# Designing a minibinder against GldH, one substitution at a time

The target is GldH, a gliding motility lipoprotein from Bacteroidales; the sequence here may be only one domain of it. The binder is a 65-residue minibinder. No laboratory measurement stands behind what follows: the structures and the binding outcomes are all computed predictions.

Target sequence: MKQILHHSNNLLIALSVGLLFSLQSCGEKSVYNEYNKIATVGWDFGTPVRFETEINDTLSAYDITIQVRNNTDYAYQNFWIFVESTSPSGIVAKDTLEFLLADNTGKWLGKGISSTKEISGLYLENIKFPELGTYSFSLYQGMRSASLKGIESVGLRIVKRQ

Starting binder sequence: MYYEFGGKKFKTKEEVYKYVVEQYKEAAEEDEDYGFESEEYENPDIVKIKLKYNRISINIYEVEE

Structure prediction before any mutation:
């Protein structure tokens, strides 16, 4: 009876430790997950926020999301971003995103406990990078404002698909 | 020449359009926050996708051999 109880206790402890390691190893699988802070004075329309990532695999597929963090100084419901990507060989692609940051009643749609809210918007789904090397992404605000206030940071997140 | 999207090659712009739309519809099946709402292809060089919280305009590029 006592030996069975001790064996069971050791088994439960081992299983708990193994489960904790499994949870840690099942964490985020991002290849790239960076945020760039926007100047408090505002985001100049001609100044990009730039991200650079190294791609070592042309056969895997990736998902790309863009994060936008705004505060209550942001004056609009929508937010336009122009995305310019450049491959290692210099091939350029240009795409446009529009985020909905607030609903028609002015309620922020982003998540967060503080006055800073975050929206994570899908940019590209299930894409492969055709070249090995450094890819760059330049993000421009597209609100036709000389200096856009209320955007605290923008992020780029790249996740390898299984 | 061919068209490229996401590391794949296509013979026509319409093949690119169909493939692009399919990827976002599949994304909506994976995460409800990417709720697919509509697409537009009146400009054959641009695929417009409307999701629950954002809209994306993807340019279709012709590539020389």

The site is built mainly from two stretches of target strand, W80 and I91 to L100 on one side and G121 to K128 on the other. It mixes greasy side chains (I91, L97, F99, L122, L124, I127) with charged ones (K94, D95, E98, E125, K128), and R161 lies nearby in a loop.

The starting binder meets it with three elements. Its strand 5, N54 to N59, runs along target residues 94 to 99 and shares backbone hydrogen bonds with several of them. Its first helix places Q23, Y24, A27 and E30 near target L122 to N126. Near its N-terminus, F5 rests on target L124 and I127, while G6 and G7 bond through their backbones to target K128.

Each candidate below is compared with the best design so far, which changes only when a candidate is predicted to beat it.

## F5->L

The first candidate carries F5->L, in strand 1. The substitution is predicted to make binding weaker, so the starting design stays in place. F5 covers target L124 and I127; L5 keeps no lasting contact with the target. Y19 and Q23 pick up contacts with target N126, but E30 loses its salt bridge with target R161. Leucine is also greasy, so the likely shortfall is its smaller, non-aromatic side chain.

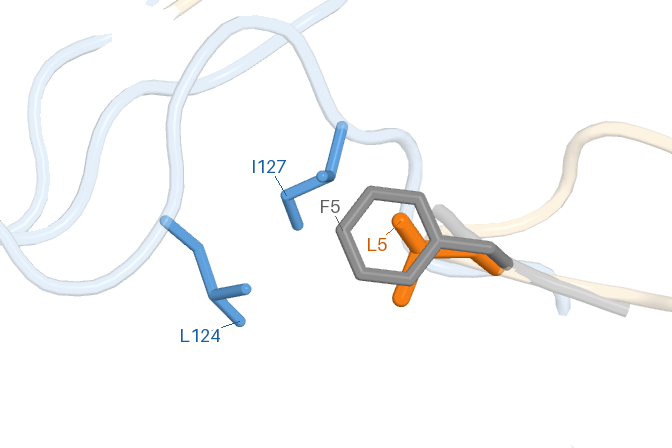
Close-up of F5->L beside target L124 and I127, with the old side chain gray, the new one orange and the target's residues blue. Only one of the repeated predictions is pictured each time, with dashes for its possible hydrogen bonds; the discussion ignores those that don't recur across predictions.

## N59->S

Next is N59->S, near the end of strand 5. The N59->S variant, modelled in complex with the target, is seemingly no different as a binder, and it is not carried forward. N59 bonds through its side chain to the backbone of target K94, and through its own backbone to target D95. S59 does both as well, which probably explains the tie: serine is smaller but still polar.

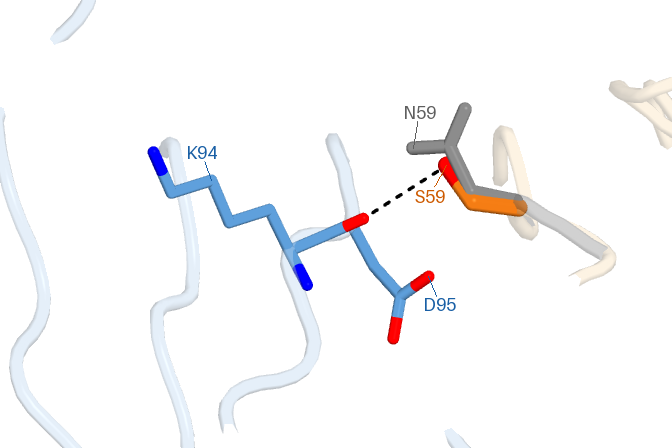
Close-up of N59->S beside target K94 and D95.

## G7->E

This candidate tests G7->E, in the loop that meets target K128. I'd call G7->E a clear loser for binding the target, with a large predicted drop, and the starting design remains the reference. G7 shares a backbone hydrogen bond with K128. With E7 the model no longer settles on a reliable placement, so no new contacts can be read. A plausible reason is bulk: glycine has no side chain to accommodate, and glutamate has a long one.

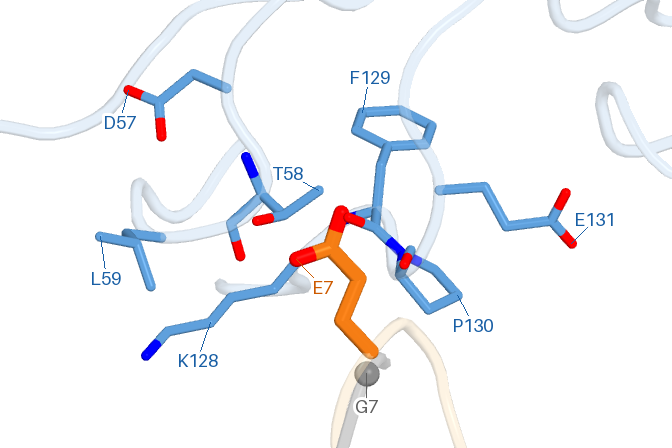
G7->E laid onto the earlier design's pose, near target residues including K128, F129, P130 and E131.

## E30->I with N54->S

Two substitutions arrive together: E30->I in helix 1 and N54->S in strand 5. The predicted outcome of the pair for engagement of the target is no change, and neither is kept. E30 sits near like-charged target D63 and E125 but forms a salt bridge with R161; I30 makes no lasting contact. N54 touches target F99 and G121 and bonds to the backbone of L122, whereas S54 keeps only F99. Contacts are lost without a predicted penalty, and the pair cannot show whether one change offsets the other.

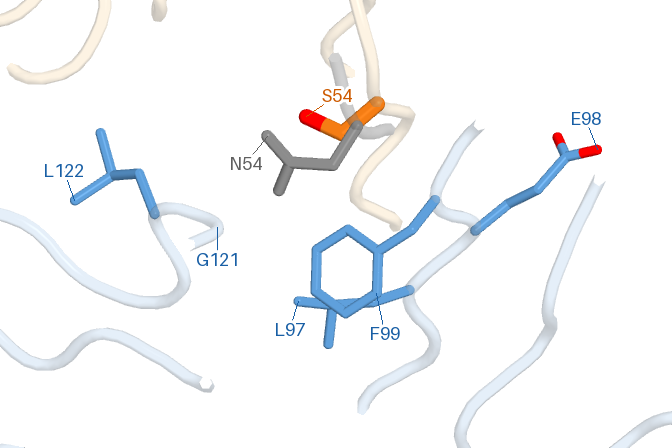
Close-up of N54->S beside target L97, E98, F99, G121 and L122.

## Q23->H

Here helix 1 carries Q23->H. The binder bearing Q23->H is predicted to underperform the best design so far, which is still the starting one. Q23 lies against target E125 and hydrogen-bonds to N126. H23 keeps the bond and leans on N126 instead, giving up E125. That lost contact may matter, though the difference looks small beside the outcome.

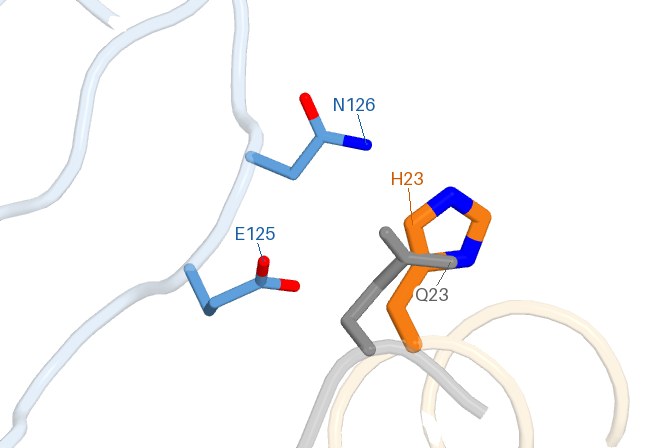
Close-up of Q23->H beside target E125 and N126.

## N54->M

Position 54 returns, this time alone, as N54->M. This substitution is predicted to make binding stronger, and it becomes the new best design. N54 touches target F99 and G121 and bonds to the backbone of L122. M54 gives up that bond but lies against L97, F99, G121 and L122. The likely reason is that a long, greasy side chain suits this greasy patch better than a short polar one.

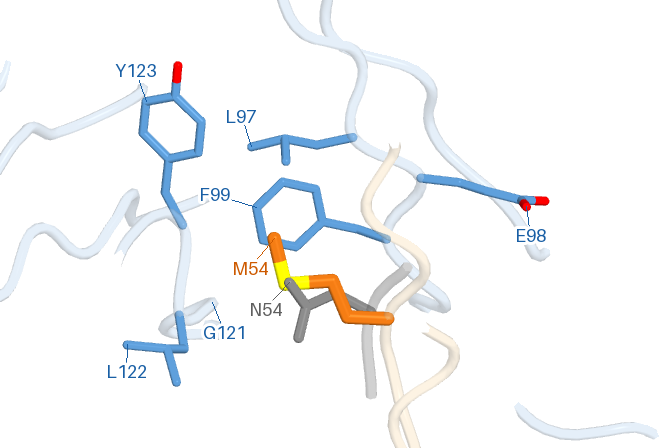
Close-up of N54->M beside target L97, E98, F99, G121, L122 and Y123.

## I58->L

With M54 in place, the next candidate adds I58->L in strand 5. The I58->L variant, modelled in complex with the target, is seemingly no different as a binder, so I58 stays. I58 touches only target D95; L58 also reaches Y123 and L124, while F5 loses its contact with I127. Gain and loss may cancel, as leucine and isoleucine are similar in size and greasiness.

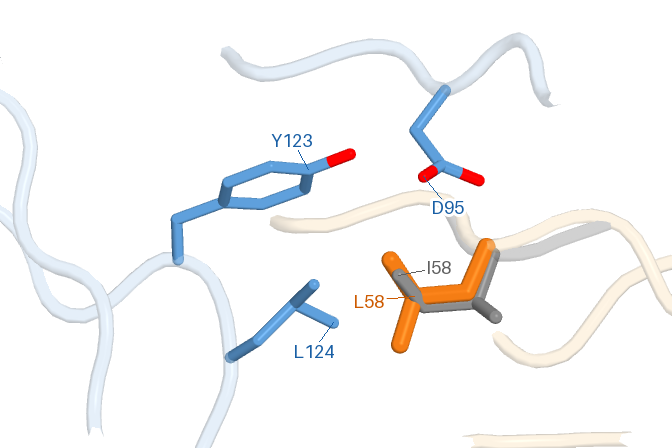
Close-up of I58->L beside target D95, Y123 and L124.

## S57->A

The following candidate trims a side chain with S57->A. I'd call S57->A neutral for binding the target, on the computed evidence, and S57 is retained. Residue 57 shares a backbone-to-backbone hydrogen bond with target T96, and A57 keeps it. The serine hydroxyl therefore seems to contribute little here.

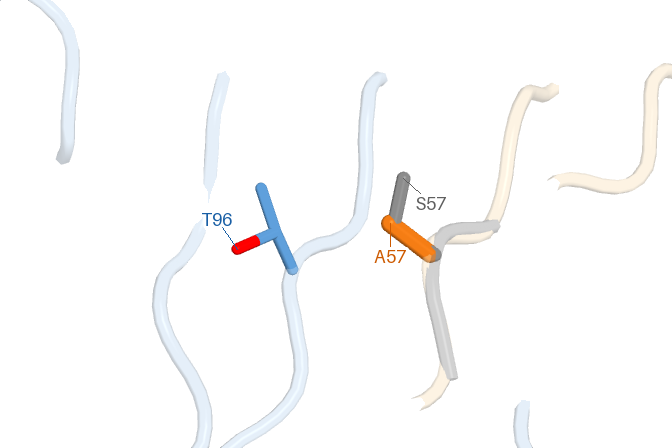
Close-up of S57->A beside target T96.

## Y24->F

In helix 1, Y24->F removes a single hydroxyl. The predicted outcome of Y24->F for engagement of the target is no change, and Y24 stays. Y24 rests on target L122 and Y123 and its side chain bonds to the backbone of Y123; F24 holds on to L122 alone. The aromatic ring on L122 may be the part that counts, with the hydrogen bond adding little.

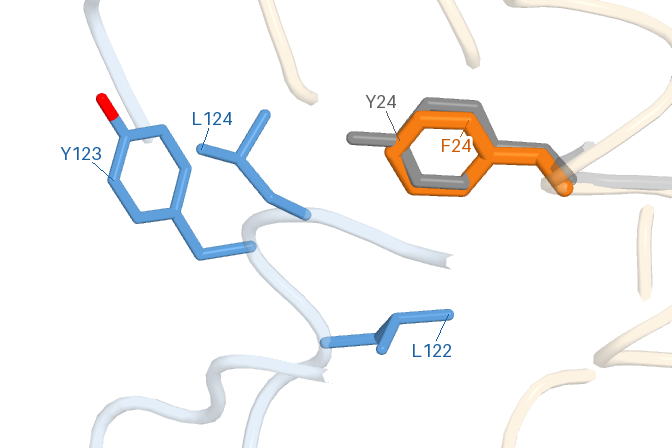
Close-up of Y24->F beside target L122, Y123 and L124.

## I56->T

Back in strand 5, the candidate carries I56->T. The binder bearing I56->T is predicted to underperform the best design so far, and I56 remains. I56 sits firmly on target L97; T56 only grazes L97 and T96. Threonine is more polar than isoleucine, which likely makes it a poorer partner for a leucine.

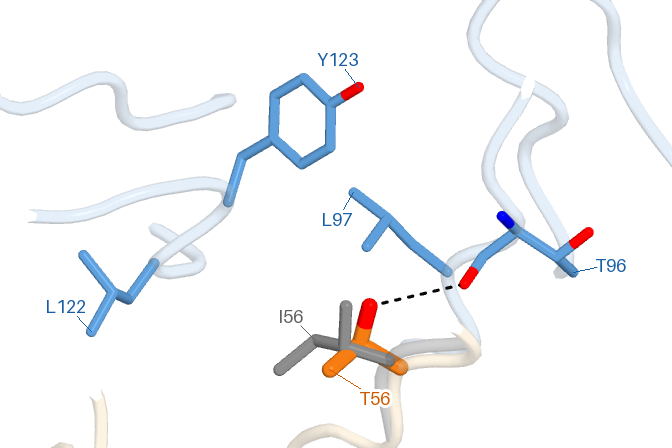
Close-up of I56->T beside target T96, L97, L122 and Y123.

## A27->E with R55->P

This candidate combines A27->E in helix 1 with R55->P in strand 5. Together they are predicted to make binding much weaker, and neither is kept. A27 rests on target E125, while R55 pairs with target E98 through a backbone hydrogen bond and a salt bridge. The model finds no trustworthy position for either new residue. Both changes set poor charge chemistry against a target glutamate, E27 by adding a negative charge and P55 by removing a positive one, but the pair does not show which does the damage.

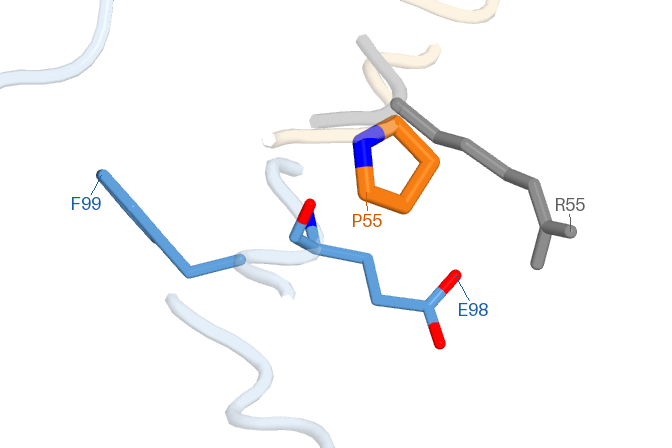
R55->P laid onto the earlier design's pose, near target E98 and F99.

## G6->V

The other glycine of the N-terminal loop changes in G6->V. The G6->V variant, modelled in complex with the target, is seemingly a weaker binder, and G6 stays. V6 gains a contact with target I127, but the backbone hydrogen bonds from both G6 and G7 to target K128 disappear. The added greasy contact apparently does not make up for them.

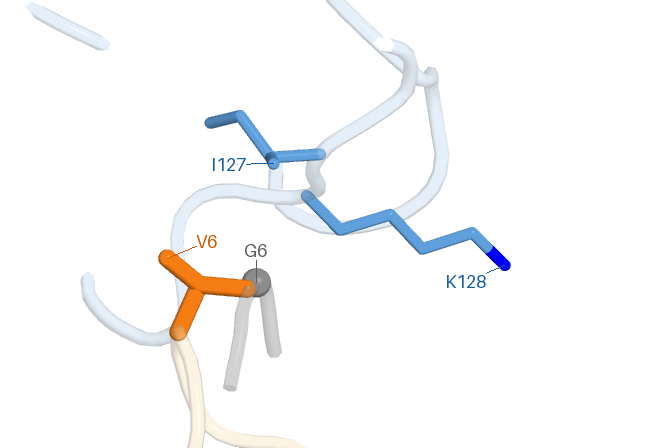
Close-up of G6->V beside target I127 and K128.

## K52->Q with I56->R

Another pair follows: K52->Q, in the loop before strand 5, and I56->R. I'd call the pair a heavy loser for binding the target, by prediction, and the design with M54 still leads. K52 has only a glancing contact with target L100, while I56 covers L97. Neither new residue is placed reliably. A charged arginine is an unlikely match for L97, but the effects of the two changes remain unseparated.

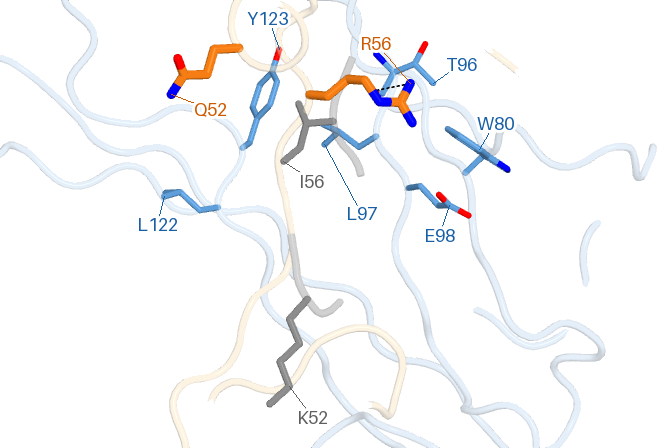
Close-up of I56->R and K52->Q near target W80, T96, L97, E98, L122 and Y123.

## R55->K

Now position 55 changes alone, with R55->K. The predicted outcome of R55->K for engagement of the target is no change, and R55 stays. K55 keeps the backbone hydrogen bond and the side-chain contact with target E98, although the salt bridge is no longer seen. Lysine still carries a positive charge beside that glutamate, which may be enough.

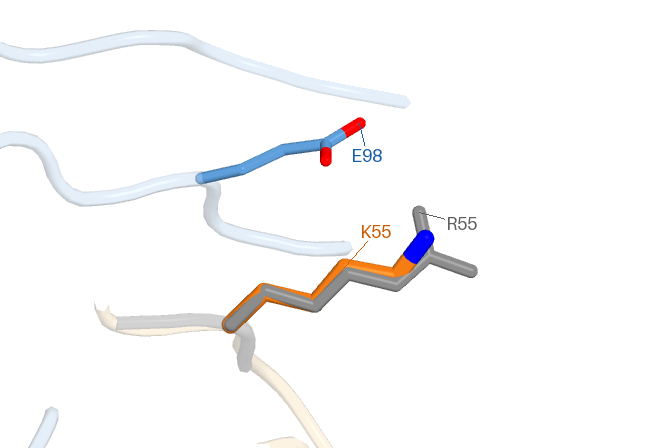
Close-up of R55->K beside target E98.

## D33->E with S57->Y

This candidate joins D33->E, in a loop, to S57->Y in strand 5. The binder bearing both is predicted to outperform the best design so far, and both are carried forward. E33 keeps the salt bridge that D33 makes with target K111. Y57 keeps the backbone bond to T96 and adds contacts with W80 and T96. An aromatic side chain beside W80 is a plausible source of the gain, but the two substitutions are not tested apart.

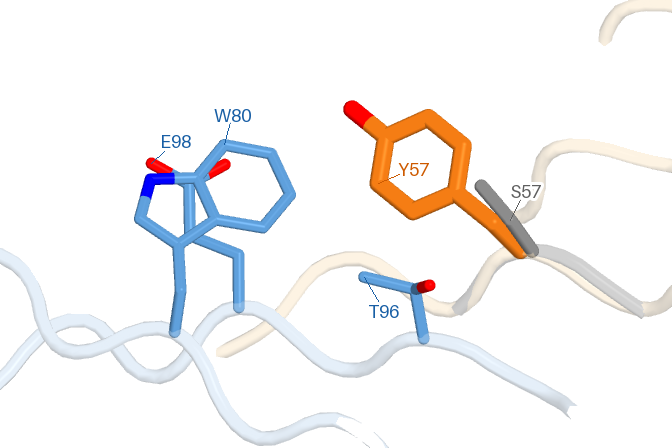
Close-up of S57->Y beside target W80, T96 and E98.

## F5->I with A27->G

On that new background come F5->I and A27->G. Together they are predicted to make binding much weaker, and both are dropped. I5 has no lasting contact with the target, just as L5 had none. G27 trades A27's side-chain contact with target E125 for a backbone hydrogen bond to it. Elsewhere, Y34 gains G121 and M54 loses L122. Losing the aromatic ring at position 5 probably hurts, but A27->G may contribute too.

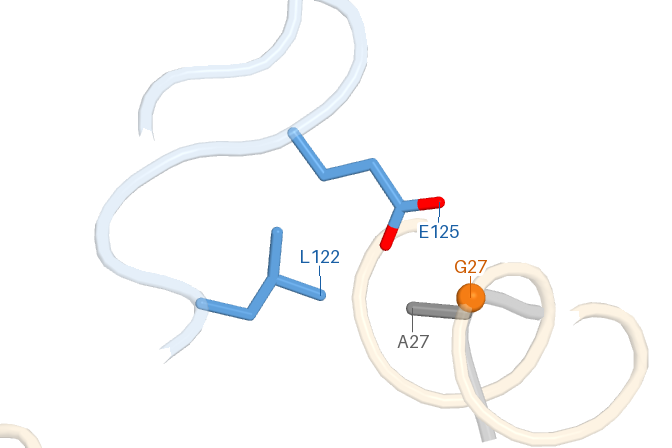
Close-up of A27->G beside target L122 and E125.

## Y24->W with R55->K

Next, Y24->W is paired with R55->K. The double variant, modelled in complex with the target, is seemingly a weaker binder, so Y24 and R55 stay. W24 touches target Y123 and L124 but leaves L122 and loses the hydrogen bond to the backbone of Y123; M54 also lets go of L122. K55 keeps all of R55's contacts with E98. Since R55->K alone was neutral on an earlier background, the bulkier tryptophan is the likelier culprit, though not a proven one.

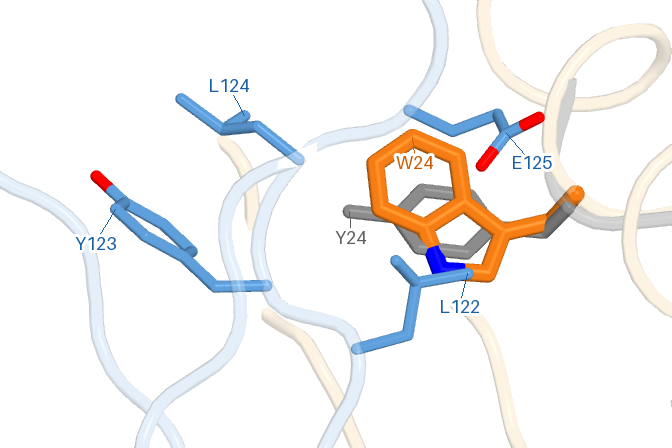
Close-up of Y24->W beside target L122, Y123, L124 and E125.

## N59->E

The last candidate carries N59->E. I'd call N59->E a winner for binding the target, as predicted, and it joins the best design. E59 keeps its backbone hydrogen bond to D95 but loses the side-chain bond to the backbone of K94. Y61 and V63 now touch target I91, while Y24's contact with Y123, E33's salt bridge and Y61's bond to K94 are gone. The added greasy contact at I91 may help, but the contacts do not fully explain the gain.

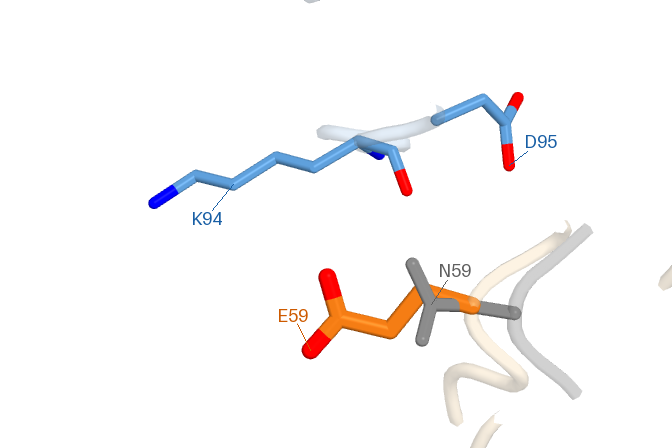
Close-up of N59->E beside target K94 and D95.

## The final design

The best design overall is this last one, carrying D33->E, N54->M, S57->Y and N59->E. It is predicted to bind far better than the start, with a confidently modelled interface.

Final binder sequence: MYYEFGGKKFKTKEEVYKYVVEQYKEAAEEDEEYGFESEEYENPDIVKIKLKYMRIYIEIYEVEE

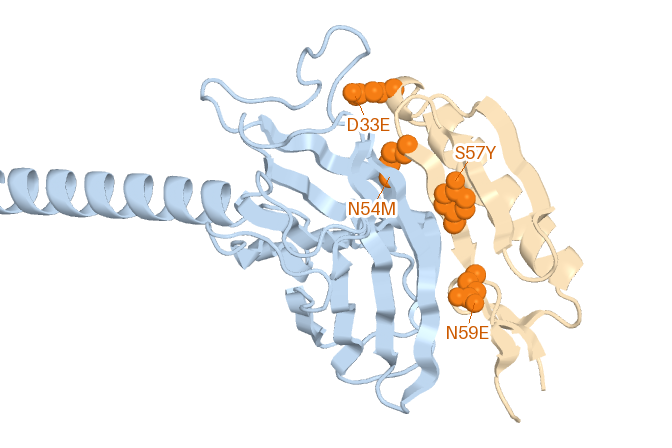
The whole final complex, target pale blue and binder pale orange, with the side chains that differ from the start shown as orange spheres.

## What this target wants from a binder

The predictions favor a strand laid along target residues 94 to 100, with side chains matched to what each one meets. Position 54 favors a long, greasy methionine over L97, F99, G121 and L122. Position 56 favors isoleucine on L97; threonine is weaker, and arginine appears only in a failed pair. Position 57 tolerates serine or alanine, and tyrosine beside W80 looks promising, though it was tested only with D33->E. Position 55 suits a positive charge facing E98, either arginine or lysine. Position 58 accepts isoleucine or leucine. Position 59 favors glutamate, for reasons only partly clear, over asparagine and serine, which score alike.

Outside that strand, position 5 favors phenylalanine near L124: leucine is weaker, and isoleucine appears only in a pair that fares badly. Positions 6 and 7 are best left as glycine, whose backbones bond to K128. Position 24 suits tyrosine or phenylalanine on L122, with tryptophan doubtful. Glutamine is favored over histidine at position 23. Alanine is the safe choice at position 27, since glutamate and glycine there were tried only within losing pairs.

The main things to avoid are side chains on the loop glycines, polar replacements over L97, and loss of the aromatic ring at position 5. A lost hydrogen bond or salt bridge is not always costly in these predictions, so each is worth weighing against the greasy contact gained or lost with it.